# Designing a minibinder for an alphaproteobacterial pilus assembly protein

The surface that the binder covered on this pilus assembly protein from Alphaproteobacteria comprised a long, largely hydrophobic helical face and the exposed edge of a neighbouring strand. The 65-residue binder laid two helices along the face and paired a short strand with the edge. All structures and effects on binding described here came from a prediction model, and none was measured.

Target sequence: MHLRHLIKDRRGAAAVEFAFVAPVMIFMYYGLAELTQGMMADRRASHVASAIGDLVAQDTSINTTEMTDVFNVGKAIIAPFPTSGLSMRVSSIRKDAGGNLTVVWSKTSGSMTPITTIASVPANLIANNESVILSESSYIYNSTTKKALPNALTFTQKYYLKPRKTAQVTWSTS

Starting binder: YIQEPDEESRKNREMMLGKFETIEEILEERLERVKKSGGPGSEFTQAAIRALLEIVRENKKENFA

The two are predicted to dock like this:
Amino acid sequence: MHLRHLIKDRRGAAAVEFAFVAPVMIFMYYGLAELTQGMMADRRASHVASAIGDLVAQDTSINTTEMTDVFNVGKAIIAPFPTSGLSMRVSSIRKDAGGNLTVVWSKTSGSMTPITTIASVPANLIANNESVILSESSYIYNSTTKKALPNALTFTQKYYLKPRKTAQVTWSTS
Amino acid sequence: YIQEPDEESRKNREMMLGKFETIEEILEERLERVKKSGGPGSEFTQAAIRALLEIVRENKKENFA
Repeated sequence: MHLRHLIKDRRGAAAVEFAFVAPVMIFMYYGLAELTQGMMADRRASHVASAIGDLVAQDTSINTTEMTDVFNVGKAIIAPFPTSGLSMRVSSIRKDAGGNLTVVWSKTSGSMTPITTIASVPANLIANNESVILSESSYIYNSTTKKALPNALTFTQKYYLKPRKTAQVTWSTS
Repeated sequence: YIQEPDEESRKNREMMLGKFETIEEILEERLERVKKSGGPGSEFTQAAIRALLEIVRENKKENFA
């Protein structure tokens, strides 16, 4: 029995086995990284919507300068993801004495447009003569490698927040 | 506050969960094969597979629990 021969065979077999497995593992690693980044983008977009809504809900009145600052907070939260895919919309929704929903004001950043009407809100959220802040984000995620996620994915989030200090957060033109 | 689900976003998250589960199944199968075959270097290969499995399982826990 040639011991050197046996040792070489075991090393050669192990090297071939690892070489066969390694490409699959590398491919899985890149796919996994791509998916993880996608989930991170989704979580950050959710944080954008909740954070900007909360900032508005804490105020009694808000103007253009303050809303721009709110949207800049949202852009900061999406980092390190590019801001070019981020859109935000914050709206004040009121239920009148007759139970009808109206949009009091609606402001946007990015590619969203203001809403002027609203069909419904979650049940029992707003009593008559009350209002809520509707905070929305939309993020378009594009994977760099496009192996596991070849197409852009849009993540949207909606948060309804009760004003914390007043019945309604008013829009100030001054 | 109340978060309202969006159908397109739900579909995208479910598709991503499916891909995580597929990766997990492949890695679990490969780990069992490497454990059966043994041999020089199999411990390193097993550790690498287990590291990837940990990442999959943490993502599932954090995002889909």

Each trial edited the running best, initially the starting binder, and was compared with it.

## Trial 1: glutamate 4 to histidine, methionine 16 to isoleucine, asparagine 59 to leucine

This design was expected to be a stronger binder and became the running best. His4 kept the backbone hydrogen bond to the target's Lys158 and packed against Lys158 and Tyr160, giving up a hydrogen bond to the latter. Ile16 touched fewer target residues than methionine but retained Leu35, Met39 and Leu153. Leu59 traded a hydrogen bond with the target's Thr36 for packing on Leu32. No single edit could be credited.

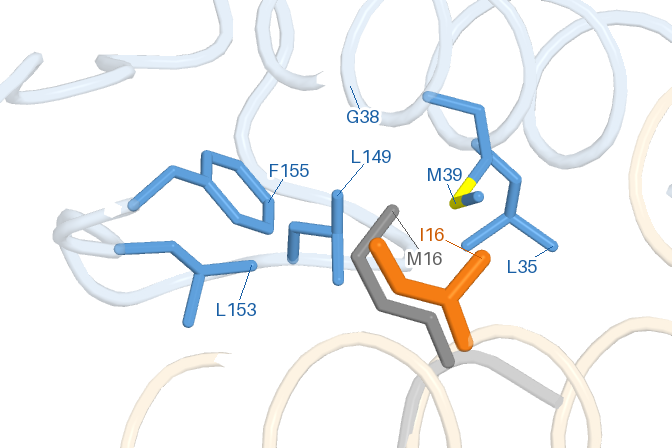
Methionine 16 to isoleucine near the target's Leu35, Met39 and Leu153, with the old side chain gray, the new one orange and target residues blue. Each close-up shows one of several predicted models, with close polar atoms joined by dashes; some don't hold up in repeat predictions, and the text doesn't count them.

## Trial 2: glutamine 3 to histidine, histidine 4 to tyrosine, glycine 41 to leucine

The result was less likely to bind, by the model, and was dropped. His3 preserved glutamine's contacts, Tyr4 reached the target's Pro122 but stopped packing on Lys158, and Leu41 settled against the target's Ala14. Elsewhere, the binder's Arg30 and Ile49 lost the target's Val21, which may have outweighed the gains.

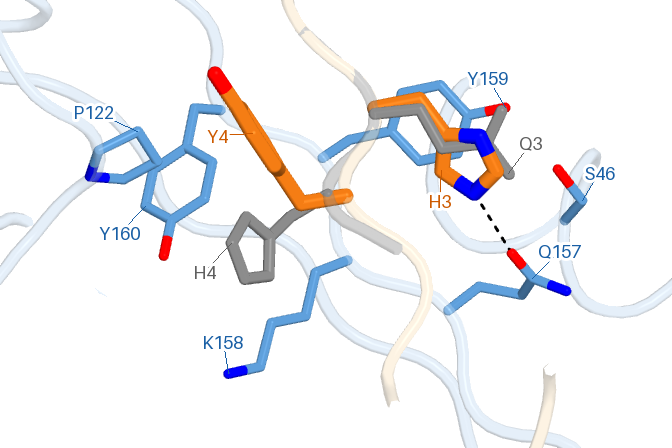
Glutamine 3 to histidine and histidine 4 to tyrosine, with the target's Pro122 and Gln157 through Tyr160.

## Trial 3: leucine 52 to isoleucine

This edit was expected to give a much weaker binder and was discarded. Leu52 had spanned the target's Met25, Tyr29 and Leu32, whereas isoleucine reached only Met25. Isoleucine is equally hydrophobic but branches closer to the backbone, so shape probably mattered here.

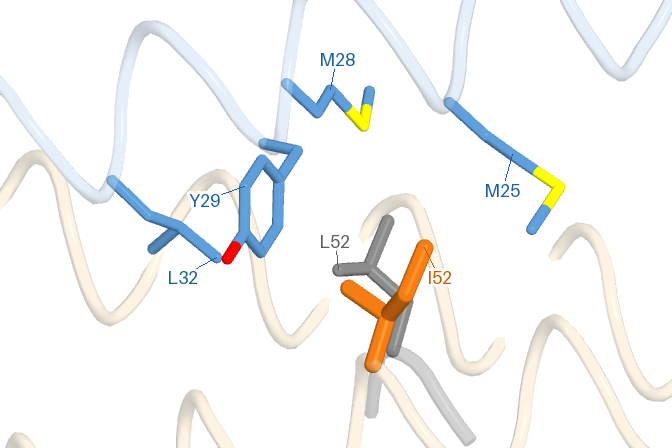
Leucine 52 to isoleucine, with the target's Met25, Tyr29 and Leu32.

## Trial 4: arginine 13 to isoleucine

By the model, binding became far less likely, and arginine stayed. Arg13 had packed on the target's Met39 and Asp42 and formed a salt bridge with Asp42. Isoleucine could not be placed reliably, but its short, uncharged side chain presumably left that acid without a partner.

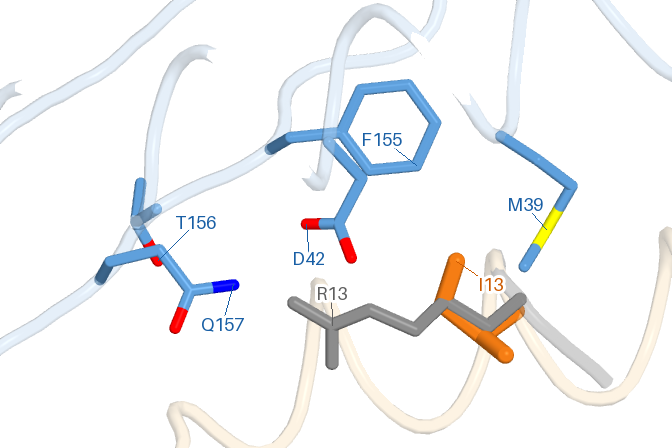
Arginine 13 to isoleucine, with the target's Met39 and Asp42.

## Trial 5: leucine 59 to lysine

The variant was expected to be a stronger binder and took over as the running best. Lysine packed on the target's Leu32 as leucine had, while the binder's Ile55 regained that residue and Ile23 lost it. These contacts did not explain the gain, though lysine's hydrocarbon stem and charged tip might suit a partly exposed position.

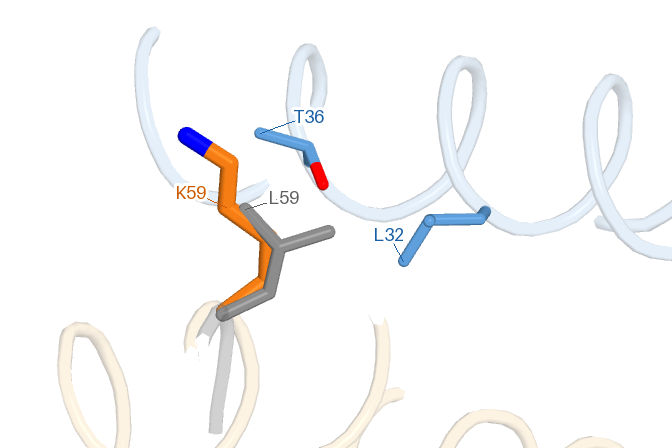
Leucine 59 to lysine, with the target's Leu32 and Thr36.

## Trial 6: lysine 19 to valine, proline 40 to leucine, alanine 48 to tyrosine

Together these made binding much less likely, by the model, and none was kept. Lys19 had lain against the target's Leu35, Ala148 and Leu149 and hydrogen-bonded to the Ala148 backbone, which valine's side chain cannot do. Pro40 had touched the target's Arg10, and Ala48 its Met25. The replacements had no dependable placement, leaving the cause uncertain.

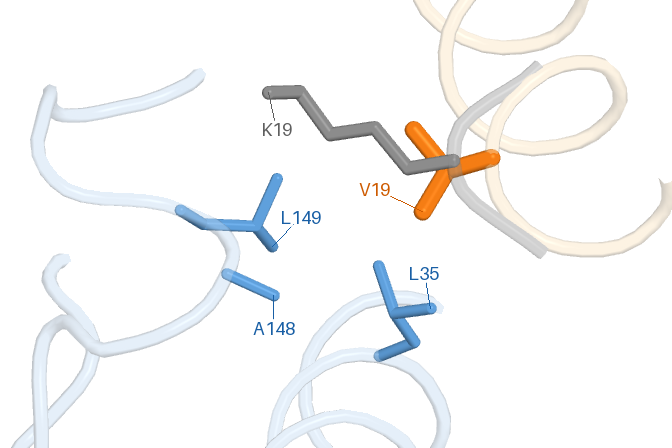
Lysine 19 to valine, with the target's Leu35, Ala148 and Leu149.

## Trial 7: arginine 13 to tyrosine, leucine 27 to tyrosine, phenylalanine 64 to methionine

A much weaker binder was expected, so the running best stood. Tyr13 still touched the target's Met39 but lacked the salt bridge to Asp42, and Met64 lost phenylalanine's hold on Met39. Tyr27 added hydrogen bonds to the target's backbone at Met25 and Tyr29, apparently too little to compensate.

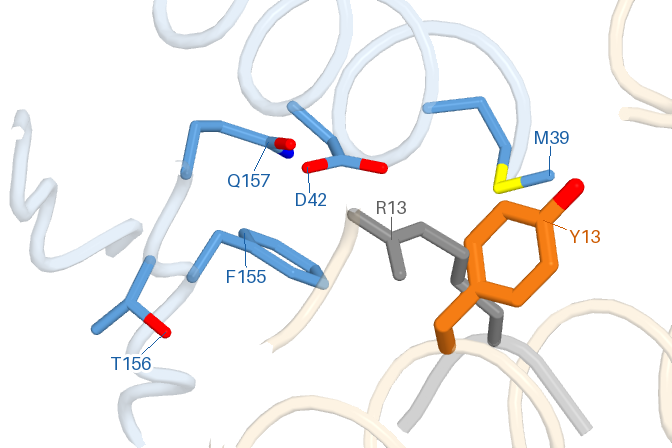
Arginine 13 to tyrosine, with the target's Met39 and Asp42.

## Trial 8: valine 56 to threonine

This design was about as likely to bind as the running best, by the model, and valine was retained. Threonine, similar in shape, packed on the same target residue, Leu32, suggesting that a hydroxyl group was tolerable here.

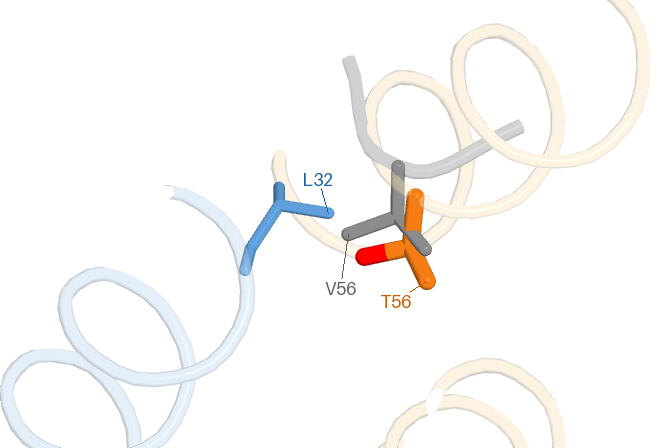
Valine 56 to threonine, with the target's Leu32.

## Trial 9: asparagine 12 to glutamate, phenylalanine 20 to leucine, phenylalanine 44 to tryptophan

The combination was expected to be a far weaker binder and was set aside. Asn12 had hydrogen-bonded to the backbone of the target's Thr154, Phe20 had covered its Leu32 and Leu35, and Phe44 had met its Phe18. None of the new residues could be positioned with confidence, so the added charge and altered sizes all remained possible causes.

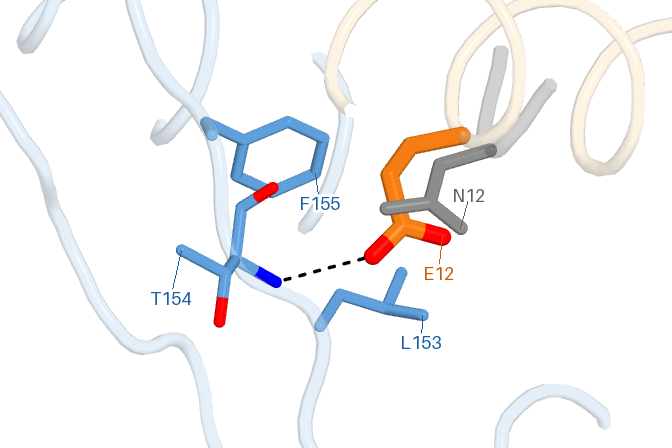
Asparagine 12 to glutamate, with the target's Leu153, Thr154 and Phe155.

## Trial 10: isoleucine 2 to threonine, proline 40 to alanine, leucine 52 to tyrosine

By the model, this variant was far less likely to bind, and it went no further. Thr2 lost isoleucine's packing on the target's Leu125 and its backbone hydrogen bond with Tyr160, probably loosening the strand pairing. Ala40 only grazed the target's Arg10. Tyr52 kept the target's Met25 but exchanged Tyr29 for Met28.

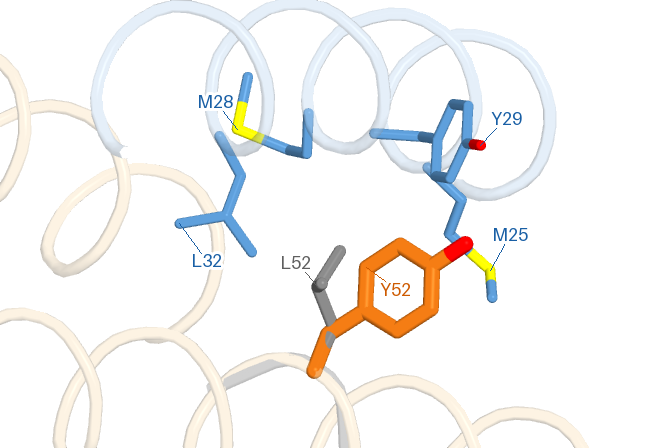
Leucine 52 to tyrosine, with the target's Met25, Met28 and Tyr29.

## Trial 11: tyrosine 1 to lysine, isoleucine 2 to leucine, phenylalanine 64 to serine

These edits were expected to yield a much weaker binder and were not adopted. Lys1 gained a salt bridge to the target's Asp54 and a hydrogen bond to Ser50. Leu2 kept the strand pairing but moved from the target's Leu125 to Pro122, and Ser64 left its Met39. Lost hydrophobic packing may have cost more than the polar contacts returned.

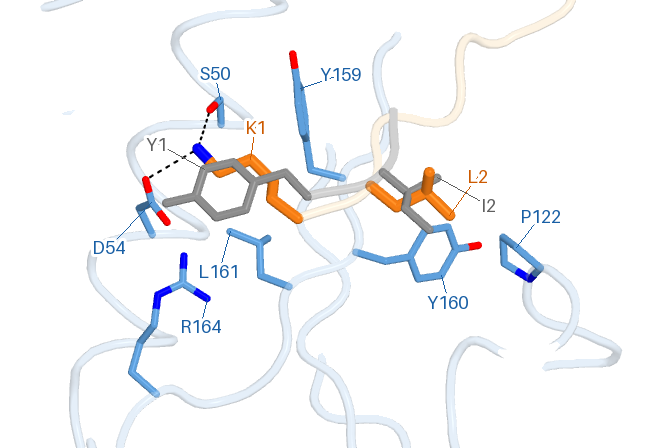
Tyrosine 1 to lysine and isoleucine 2 to leucine, with the target's Ser50, Asp54, Pro122 and Tyr160.

## Trial 12: isoleucine 16 to methionine, leucine 27 to methionine, proline 40 to valine

Binding was much less likely, by the model, leaving the running best unchanged. Met16 gained the target's Gly38 and Phe155 but lost Leu153, as did the binder's Asn12. Met27 added the target's Met25, while Val40 scarcely reached the Arg10 that proline had packed against. These mixed shifts pointed to no single cause.

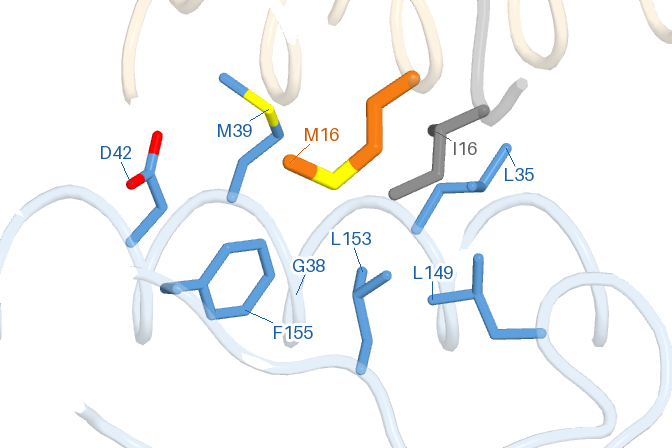
Isoleucine 16 to methionine, with the target's Leu35, Gly38, Met39, Leu153 and Phe155.

## Trial 13: glutamine 3 to histidine, serine 9 to threonine, arginine 30 to leucine

This design was expected to be a stronger binder, and all three edits were carried forward. His3 kept the hydrogen bond to the target's Gln157 and also packed against it. Thr9 retained one of serine's hydrogen bonds, to the backbone of the target's Thr156, and added packing on Phe155. Leu30 covered the target's Val21 and Val24, where arginine had touched only Val21. Closer hydrophobic packing plausibly helped, but the contributions could not be separated.

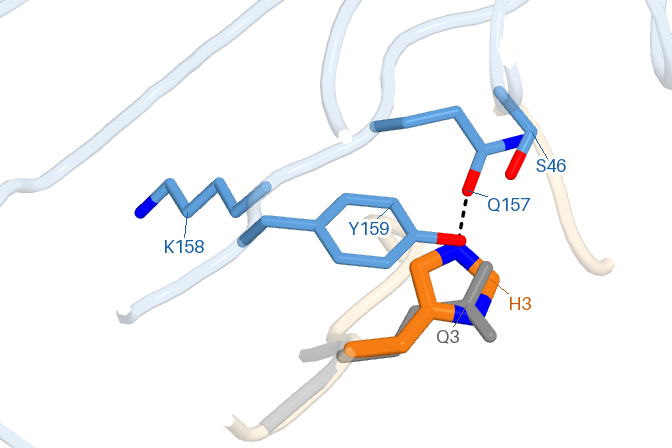
Glutamine 3 to histidine, with the target's Gln157 and Tyr159.

## Trial 14: leucine 27 to glutamate, proline 40 to alanine, lysine 59 to threonine

The model rated this variant far less likely to bind, and it was dropped. Glu27 still touched the target's Met28, placing a charge against a hydrophobic surface, which may have been costly. Ala40 largely lost the target's Arg10, while Thr59 kept its Leu32 and added Thr36.

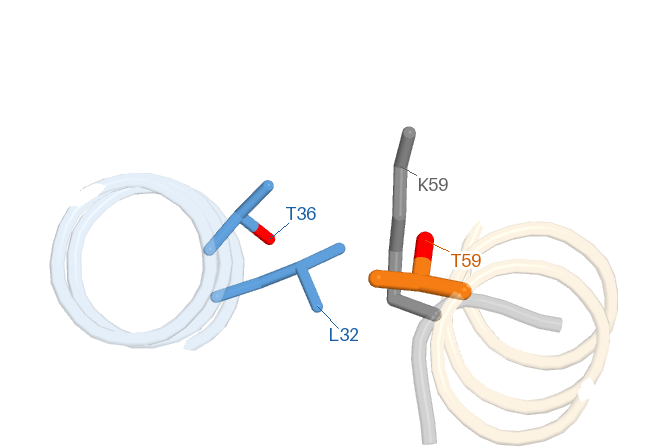
Lysine 59 to threonine, with the target's Leu32 and Thr36.

## Trial 15: aspartate 6 to glutamate, threonine 9 to valine, glycine 38 to proline

The expected result was a much weaker binder, and the edits were discarded. Glu6 swapped packing on the target's Thr156 for a salt bridge to Lys158. Val9, lacking a hydroxyl, lost the hydrogen bond to the Thr156 backbone. Pro38 made no lasting contact and may have strained a loop previously eased by glycine.

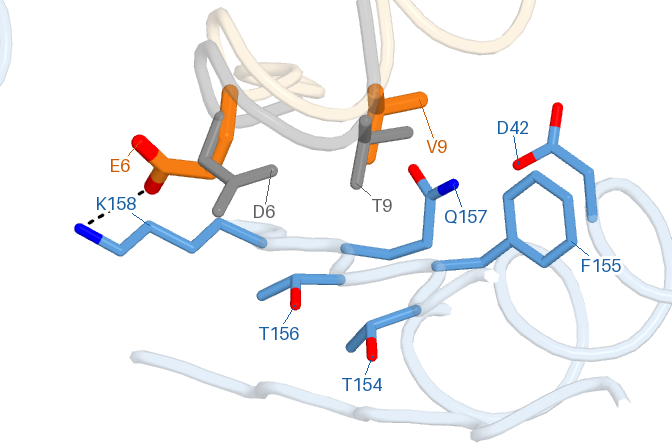
Threonine 9 to valine and aspartate 6 to glutamate, with the target's Phe155, Thr156 and Lys158.

## Trial 16: threonine 9 to valine, serine 37 to histidine, alanine 48 to leucine

This set was much less likely to bind, by the model, and was not kept. Val9 again lost the hydrogen bond to the target's Thr156, along with packing on Phe155. His37 found no stable partner. Leu48 touched the target's Met25 as alanine had, but its bulk may have disturbed the binder's Phe44, which lost the target's Phe18.

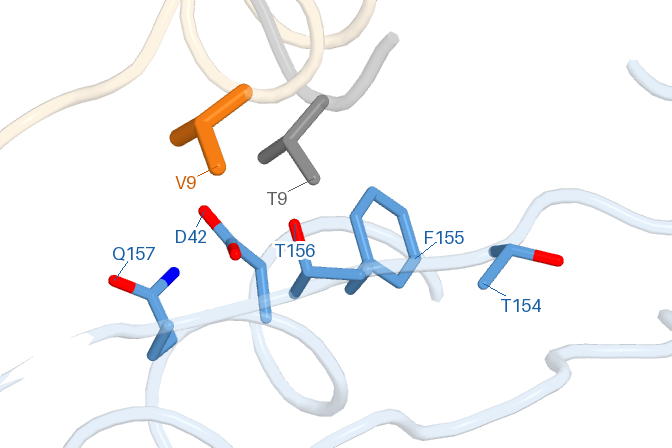
Threonine 9 to valine, with the target's Phe155 and Thr156.

## Trial 17: phenylalanine 64 to valine

The edit was expected to make a weaker binder, so phenylalanine remained. Valine, probably too short, lost the target's Met39. The binder's Ile16 also lost that residue, and Asn63 gave up its hydrogen bond to the target's Arg43.

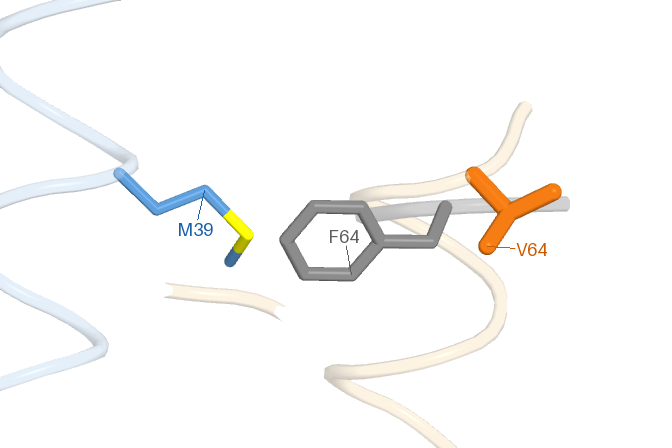
Phenylalanine 64 to valine, with the target's Met39.

## The final design

The overall best came from trial 13 and was expected to be a far stronger binder than the start, with a confidently predicted interface. Its new residues were His3, His4, Thr9, Ile16, Leu30 and Lys59.

Final binder: YIHHPDEETRKNREMILGKFETIEEILEELLERVKKSGGPGSEFTQAAIRALLEIVREKKKENFA

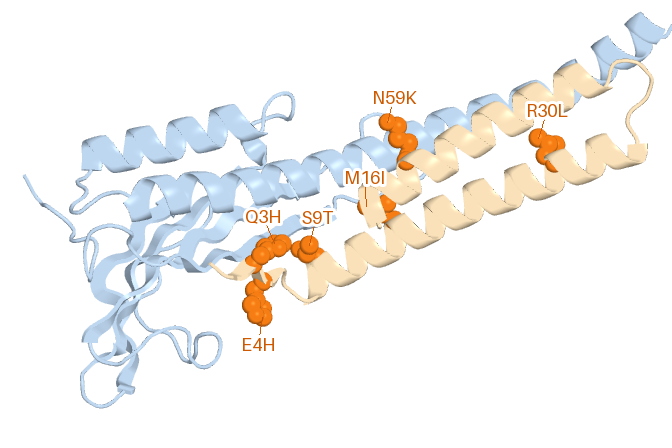
The final complex, with the target pale blue, the binder pale orange and side chains that differ from the start as orange spheres.

## What the target wanted from a binder

Along the helical face, the predictions favored well-fitting hydrophobic side chains. Single edits supported leucine at binder position 52 against the target's Met25 and Tyr29, and phenylalanine at 64 against Met39. They also favored arginine at 13, opposite the target's Asp42, and lysine over leucine at 59, while position 56 accepted valine or threonine.

Evidence elsewhere came from combined edits and was less certain. The favored binder paired Ile2 and His4 with the target's strand, used Thr9, Asn12 and Lys19 to hydrogen-bond to the target's backbone, and covered hydrophobic patches with Ile16, Phe20, Leu27, Leu30 and Phe44.

The predictions argued against removing the positive charge at binder position 13, reshaping leucine 52 or shrinking phenylalanine 64. More tentatively, they disfavored losing the hydroxyl at 9, replacing proline 40 or enlarging alanine 48.